# Fitting an antibody to a SoFic-like C-terminal domain

How does an antibody grip a largely helical surface where acidic and basic side chains lie beside hydrophobic ones? It must supply partners for the polar groups and cover the greasy ones without crowding either. Our target is a bacterial adenylyltransferase SoFic-like C-terminal domain-containing protein. Every structure and outcome here is computed, and none has been tested experimentally.

Target: MLEGISQTAQQTIDLIGQIRELMQHTKHRMRDECPKIYRQELLNNLFNHPYTKIEFVMEDLAVSRITATKYLDELASIGLLDKTKVGRSNFYINTPLMALFLERA

Starting antibody Fv: VH: EVKLQQSGAELVKPGASVKLSCTASGFTFRNSSIHWVKQRPGQGLEWIGRINPVSRTAKYDPKFQGKATITVDMYSNIAYLRLTSLTSEDTAVYYCGRTGIYYPLDLWGAGTTVTVSS VL: DIELTQSPSSVPVTLGESVSISCRSSTSLFDGDGNGSMYWFLQRPGQSPQLLIYYASNRFSGVSDRFSGSGSGTDFTLRISRVEAGDFGVYYCLQHFEGLYTFGSGTKLEIK

A model of the two together, with the target as the first chain:
């Protein structure tokens, strides 16, 4: 009823706030540990979904496959993404973001 | 339980070297940067440096270049601080701290006391 | 290279009062990106540092809402409202720029 609707709205507001804080922290880590690849568009790409892939970065940043692979592999090398293989494709998981969504499920 | 366990107190002679350890429990260093901080008796905190365990890239405050070496064994989840050519000015408590995937500098060890005495 | 000027060096406070602690960065031409990289720590006697505030204004999990951080550019403030006995200790600011981290000199909070 009204109580259930209010609780759901509060949970959504909390999630949005947690995502903003995580995004802020991810930005700071990228600028600290891999400043040469930091771009706002790359940070945004990492947060469009709880995962990303080379093709998403190529499209969003308008870069070559080689460049997109370098960016994502460097982010994995500092622990910001977990590289995993699903079938023949490499996926790069934003693990803390994924965890936020799974807590809500 | 998530914690950083630091090695025990050290009593060492001037000119010697010492290697301090900081062990992750309940998490792995893979997703973290490990910081080392010095605090002399009655003094404030001084940042020594940090290391990323996967890239093994370390960064140091210039005043600790040549004094301190930070290393990590990612498989055992142990970070190390090696101090060389010890003098009385190296007598201090040394803390390790973590920046993880969620929060910066949110987890700290209890510190290791190093006493440099003849 | 960043110098942090932390003031006051100590402040006696009556329980229940509010206090503000200041941290000023010496950053020059490139300070614009440093204002979000400010942290506040409390070190109680005999303990390791504990995180209170990160990125200037974010309160760490479990930290009382009596603590708030603010500021931008070169000037940053930690405010503690309704000071309690557990707030006793030394407060440090920390800032980083281009991978180097610098602590302020500390502010000792003393109960009157």

H: and L: mark heavy- and light-chain residues, numbered sequentially along each chain; target residues have no prefix. Each candidate is made from, and compared with, the current lead.

## H:Y102L/L:G36Y

Problem: H:Y102, in CDR-H3, rests against P96, while L:G36, in CDR-L1, grazes H28. Do these swaps improve predicted binding?

Solution: No, they are a large regression. No reliable pose emerges, so we cannot tell which swap is responsible.

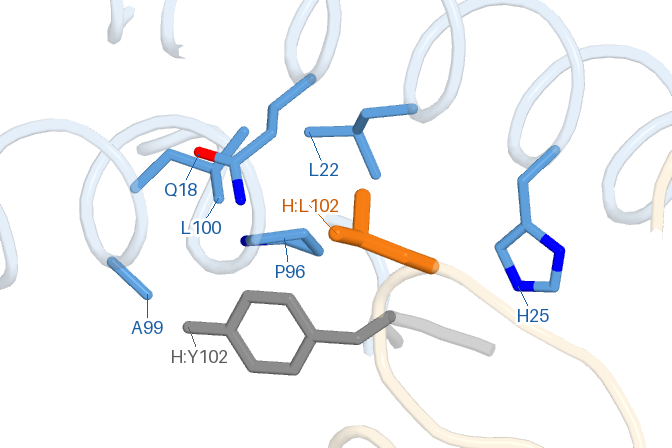
H:Y102L near target H25, P96 and L100, with the old side chain gray, the new one orange and target residues blue. The close-ups each come from a single predicted structure, whose polar contacts are dashed; the description keeps to bonds found in a majority of the models.

## H:S55T/L:Y54T

Problem: H:S55, in CDR-H2, brushes S77, and framework residue L:Y54 brushes E21. Is the pair positive, negative or null for predicted affinity?

Solution: Strongly negative, most likely. The complex cannot be modelled confidently, and such faint original contacts do not explain why.

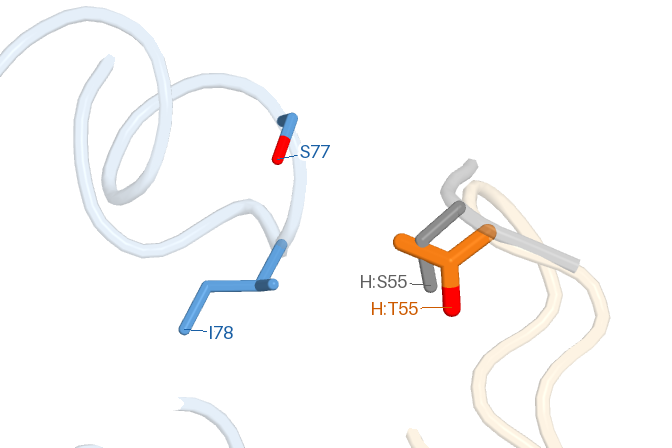
H:S55T beside target S77 and I78.

## L:M38L/L:G99R

Problem: L:M38, in CDR-L1, has no lasting target contact, and L:G99, in CDR-L3, just reaches D32. Are these swaps good or bad for modelled binding?

Solution: Good, and this becomes the current lead. L:R99 hydrogen-bonds to the D32 backbone and lies against D32 and P35. H:N31 gains contact with G79, though L:Y101 loses its bond to D32. Arginine's reach plausibly helps, but L:L38, still without steady contact, may contribute too.

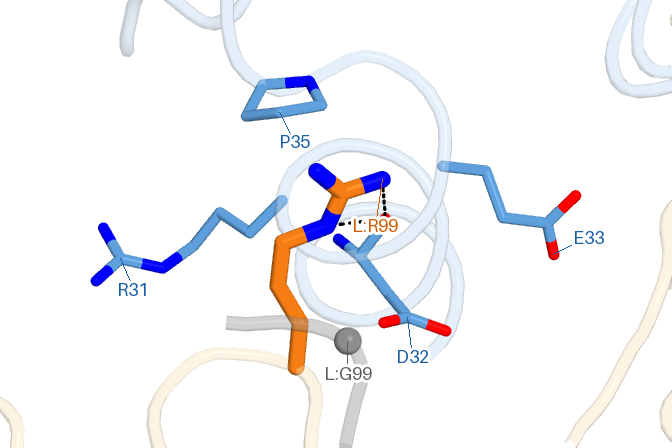
L:G99R near target D32 and P35.

## L:S37Y

Problem: L:S37, in CDR-L1, hydrogen-bonds to H28. Does tyrosine cost any predicted binding?

Solution: Yes, a great deal, and no dependable pose remains. Tyrosine keeps a hydroxyl but carries it much farther out, on a ring that probably cannot fit here.

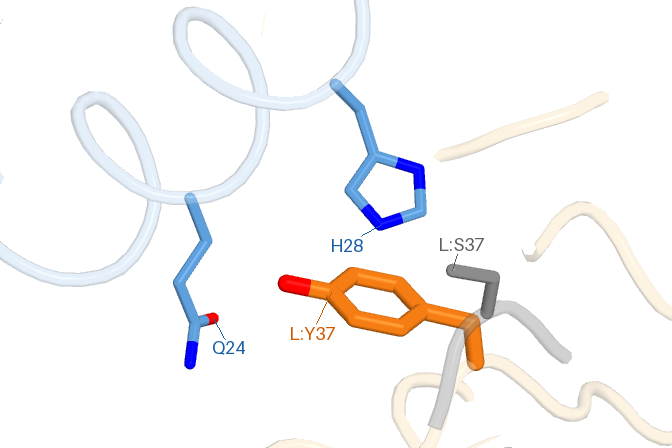
L:S37Y beside target Q24 and H28.

## H:P53T

Problem: H:P53, in CDR-H2, makes no steady contact with the target. Does threonine improve computed binding?

Solution: Yes, and the swap is carried forward. H:T53 makes no steady contact either, so the effect appears indirect. Removing proline's constraint may let the neighbouring H:N52 and H:V54 settle better.

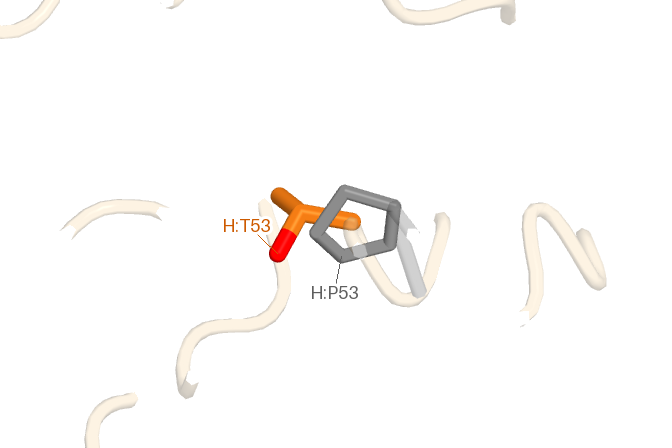
H:P53T, with no target residue close enough to draw.

## H:S33K

Problem: H:S33, in CDR-H1, hydrogen-bonds to E33. Rate lysine as positive, negative or null for predicted affinity.

Solution: Very negative, most likely. H:K33 forms salt bridges with D32 and E33 but approaches the positive R29. H:R50 loses its bond to the D32 backbone, and H:N52 and H:N31 lose contact with I78 and G79, respectively. Crowding and repulsion seem to outweigh the new bridges.

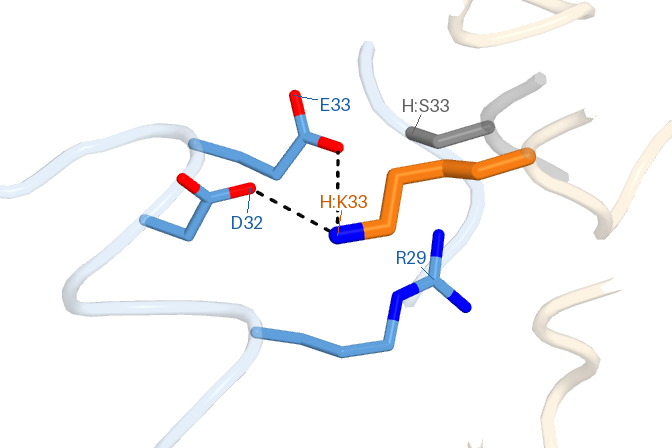
H:S33K among target R29, D32 and E33.

## H:G100S/L:H96N

Problem: The backbone of H:G100, in CDR-H3, hydrogen-bonds to H25 and R29. L:H96, in CDR-L3, sits against D32 and hydrogen-bonds to it. Good or bad for predicted binding?

Solution: Very bad. H:S100 keeps only the H25 bond, L:N96 scarcely reaches D32, and H:N31 loses its bond to R29. A new salt bridge from H:K59 to D32 does not compensate. Either swap could be disrupting this polar network.

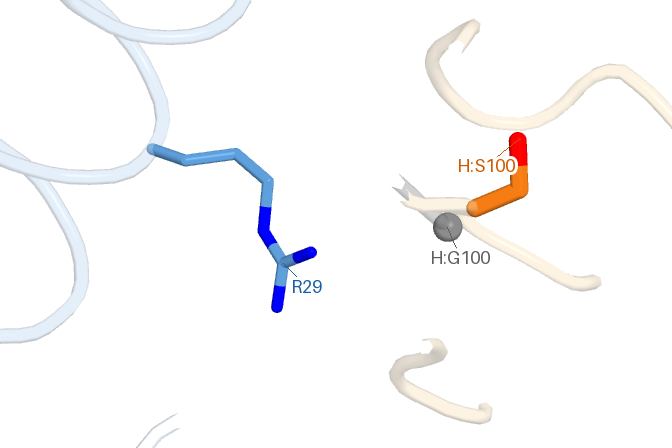
H:G100S beside target R29.

## L:H96R

Problem: Here only L:H96, a hydrogen-bonding partner of D32, changes. Does arginine cost any modelled binding?

Solution: Yes, the loss is large. L:R96 touches D32 without bonding to it. L:D31 gains a backbone bond to R31, but the bonds from H:G100 to R29 and from H:R50 to the D32 backbone disappear. Asparagine also misses the D32 bond, suggesting that histidine's geometry matters more than positive charge.

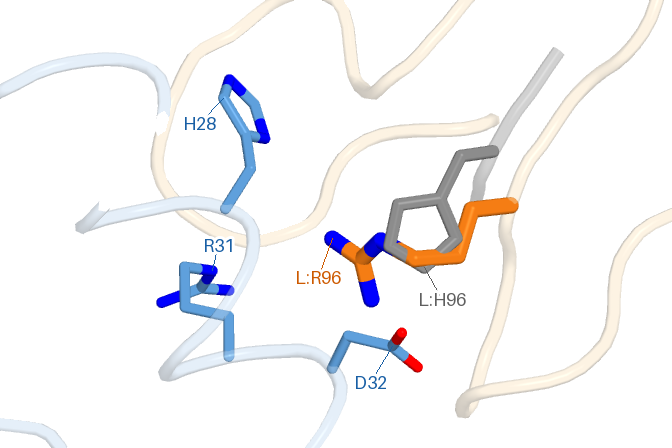
L:H96R near target H28, R31 and D32.

## H:I101L/L:L29N

Problem: H:I101, in CDR-H3, lies against T95 and P96, while L:L29, in CDR-L1, has no lasting target contact. Is this candidate a predicted improvement?

Solution: No; binding is about the same, and the current lead stays. H:L101 trades T95 for L80 and keeps P96, while L:N29 finds no steady partner. The exchange may simply be an even one.

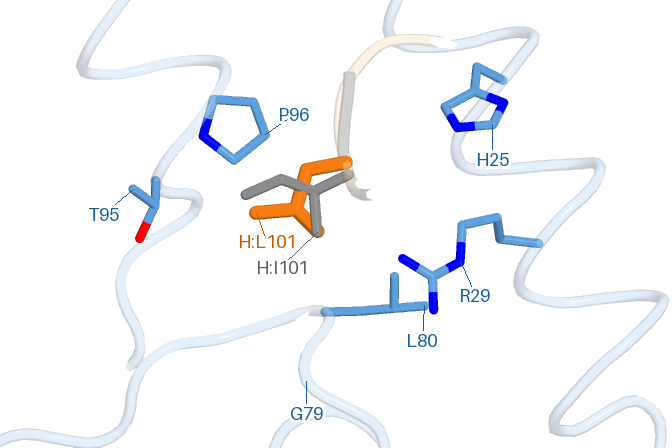
H:I101L near target L80, T95 and P96.

## H:T57N/H:I101L

Problem: H:T57, in CDR-H2, has no steady target contact, and H:I101 again starts against T95 and P96. Positive, negative or null for computed affinity?

Solution: Positive, most likely, and both swaps enter the current lead. H:L101 again meets L80 and P96, H:N57 makes no steady contact, and H:N31 leaves G79. Since the previous candidate shares the leucine, the accompanying swaps presumably make the difference, though contacts do not show how.

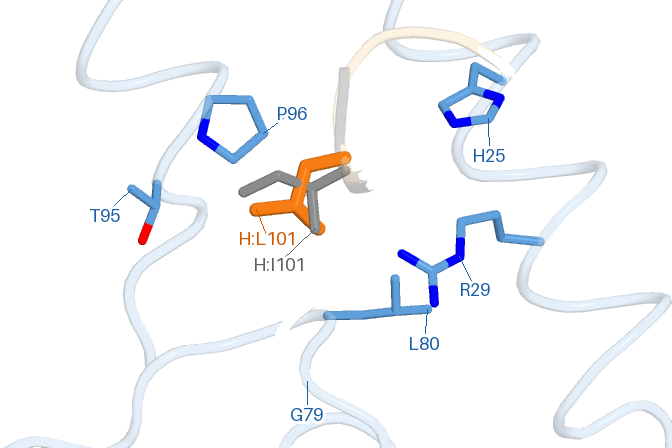
H:I101L, here paired with H:T57N, near target L80, T95 and P96.

## H:L101F/H:Y102R

Problem: H:L101 covers L80 and P96, and H:Y102 also leans on P96. Are these swaps good or bad for predicted binding?

Solution: Bad. H:F101 keeps only P96, while H:R102 leaves it for a salt bridge with E103. L:Y101 loses its D32 bond, which the current lead has regained. An exposed salt bridge may be poor payment for lost hydrophobic contact.

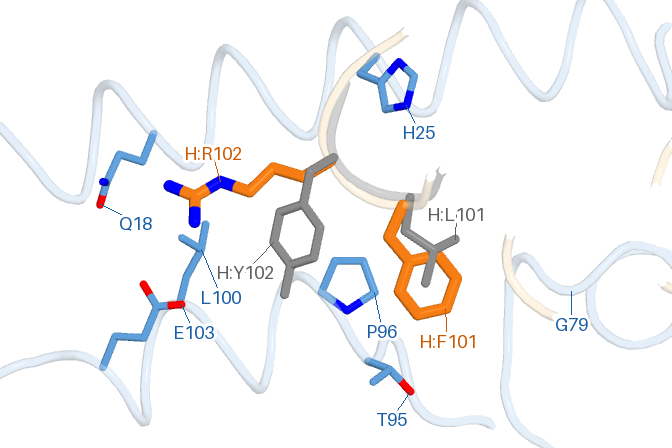
H:L101F/H:Y102R near target P96, L100 and E103.

## H:S33F

Problem: Does replacing H:S33, the hydrogen-bonding partner of E33, with phenylalanine cost any predicted binding?

Solution: Yes, heavily. The ring presses against R29, D32 and E33 but cannot replace the bond. H:V54 loses S77 and I78, and H:T99 loses R29. As with lysine, the side chain is probably too large.

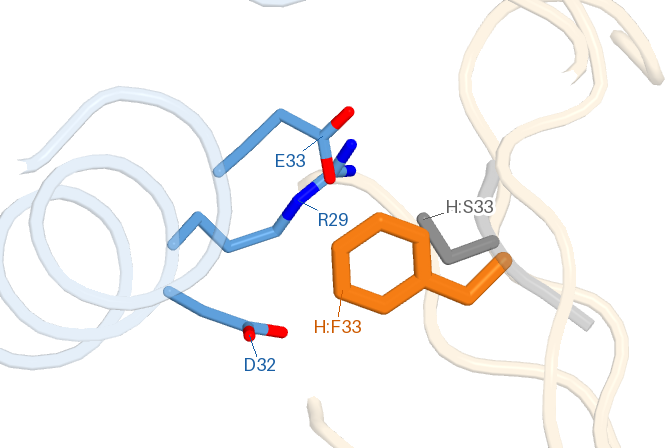
H:S33F among target R29, D32 and E33.

## H:Y102F/L:D33F

Problem: H:Y102 rests on P96, and L:D33, in CDR-L1, skims K27. Do two phenylalanines improve modelled binding?

Solution: No, they are a regression. H:F102 keeps P96 and adds L100, and L:F33 meets H28 and R31, but H:V54 loses I78. Losing the hydroxyl or the acid might matter; the contacts do not settle it.

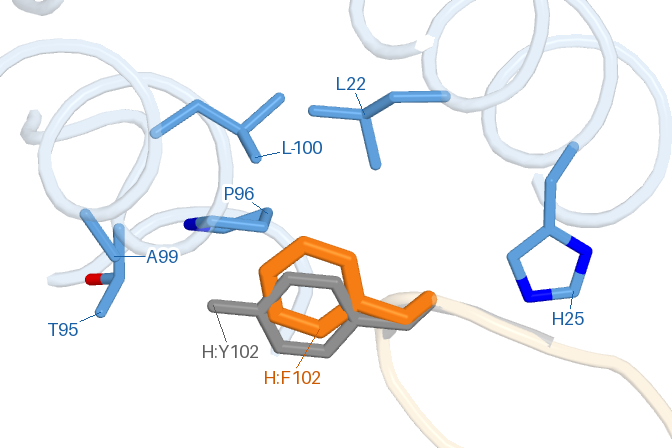
H:Y102F near target P96 and L100.

## H:N31T/H:Y103Q

Problem: H:N31, in CDR-H1, bonds to R29 through its backbone, and H:Y103, in CDR-H3, grazes H25. Rate the pair for predicted affinity.

Solution: Negative, most likely. Both contacts persist, and L:N35 even gains a hydrogen bond to Q24, so the decline has no evident explanation at the interface.

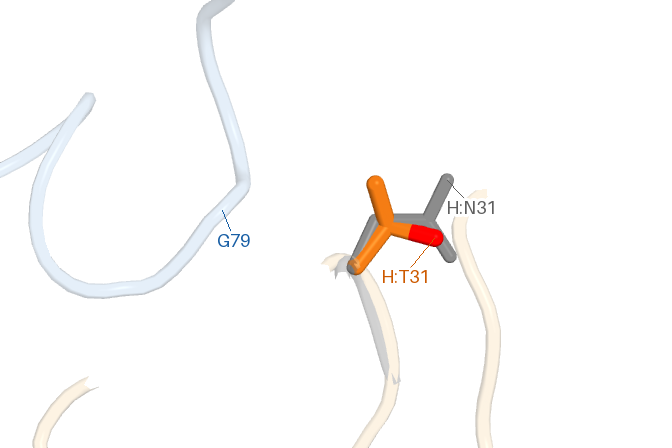
H:N31T beside target G79.

## H:N52G/H:V54A

Problem: In CDR-H2, H:N52 hydrogen-bonds to E33 and the I78 backbone and nestles against I78, while H:V54 covers S77 and I78. Is trimming both good or bad for computed binding?

Solution: Neither, and the current lead stays. H:G52 only brushes E33, H:A54 retains just I78, and L:Y101 loses its D32 bond. H:N31 regains G79, which hardly explains why these losses cost so little.

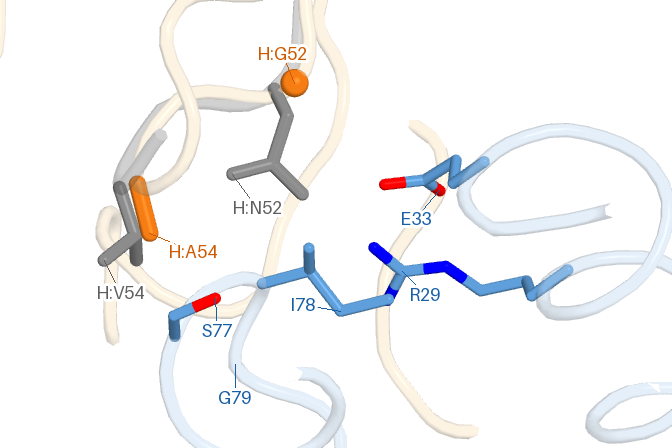
H:N52G/H:V54A near target E33, S77 and I78.

## H:S33F/L:R99Y

Problem: H:S33 bonds to E33, while L:R99 bonds to the D32 backbone and lies against P35. Do these swaps cost any predicted binding?

Solution: Yes, the loss is large. H:F33 meets R29 and E33 without bonding, L:Y99 hardly reaches D32, and H:N31 loses its R29 bond. H:S33F alone is already very damaging, so tyrosine's share is unclear.

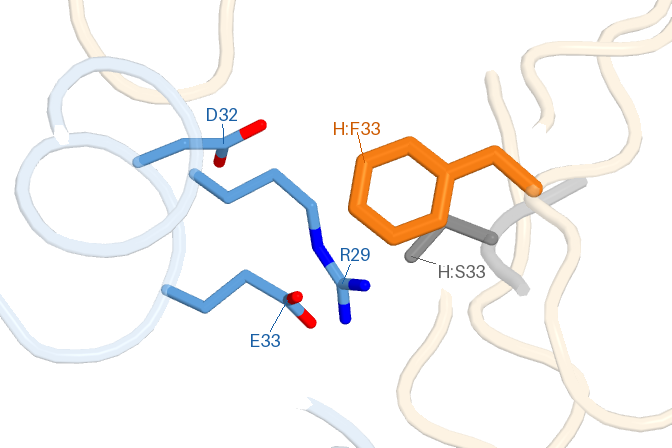
H:S33F, here paired with L:R99Y, among target R29, D32 and E33.

## The resulting design

The best design carries H:P53T/H:T57N/H:I101L/L:M38L/L:G99R. Its interface is confidently modelled, and its predicted binding is far better than that of the starting antibody.

Final sequence: VH: EVKLQQSGAELVKPGASVKLSCTASGFTFRNSSIHWVKQRPGQGLEWIGRINTVSRNAKYDPKFQGKATITVDMYSNIAYLRLTSLTSEDTAVYYCGRTGLYYPLDLWGAGTTVTVSS VL: DIELTQSPSSVPVTLGESVSISCRSSTSLFDGDGNGSLYWFLQRPGQSPQLLIYYASNRFSGVSDRFSGSGSGTDFTLRISRVEAGDFGVYYCLQHFERLYTFGSGTKLEIK

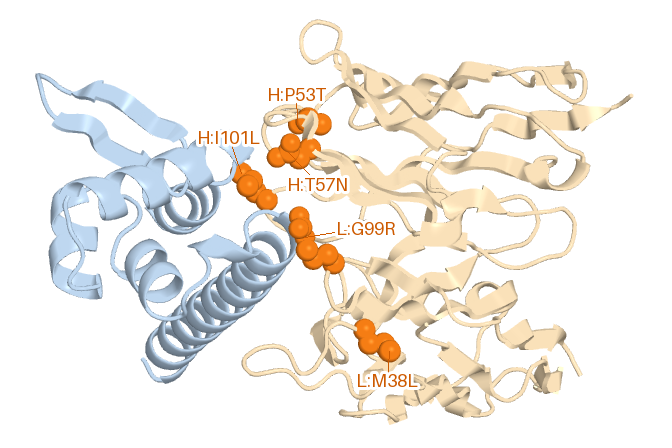
The final complex, with the target pale blue, the binder pale orange and the changed side chains as orange spheres.

## What this target wants

The predictions favor precisely sized polar partners along the helix bearing H28, R29, D32 and E33. That means serine at H:33 for E33 and at L:37 for H28, and histidine at L:96 for D32, which also pairs with H:R50 and the long side chain of L:R99. Glycine at H:100 bonds to H25 and R29 through its backbone, while L:Y55 and L:N58, both untested, engage the Q24 end.

Around L80 and P96, the favored designs keep an aliphatic residue at H:101 and tyrosine at H:102. CDR-H2 tolerates smaller residues at H:52 and H:54 together, and favors threonine over proline at H:53.

The predictions argue against bulk at H:33 or L:37, and against adding charge merely because an acid is nearby: new salt bridges and aromatic contacts repeatedly fail to compensate when existing contacts give way.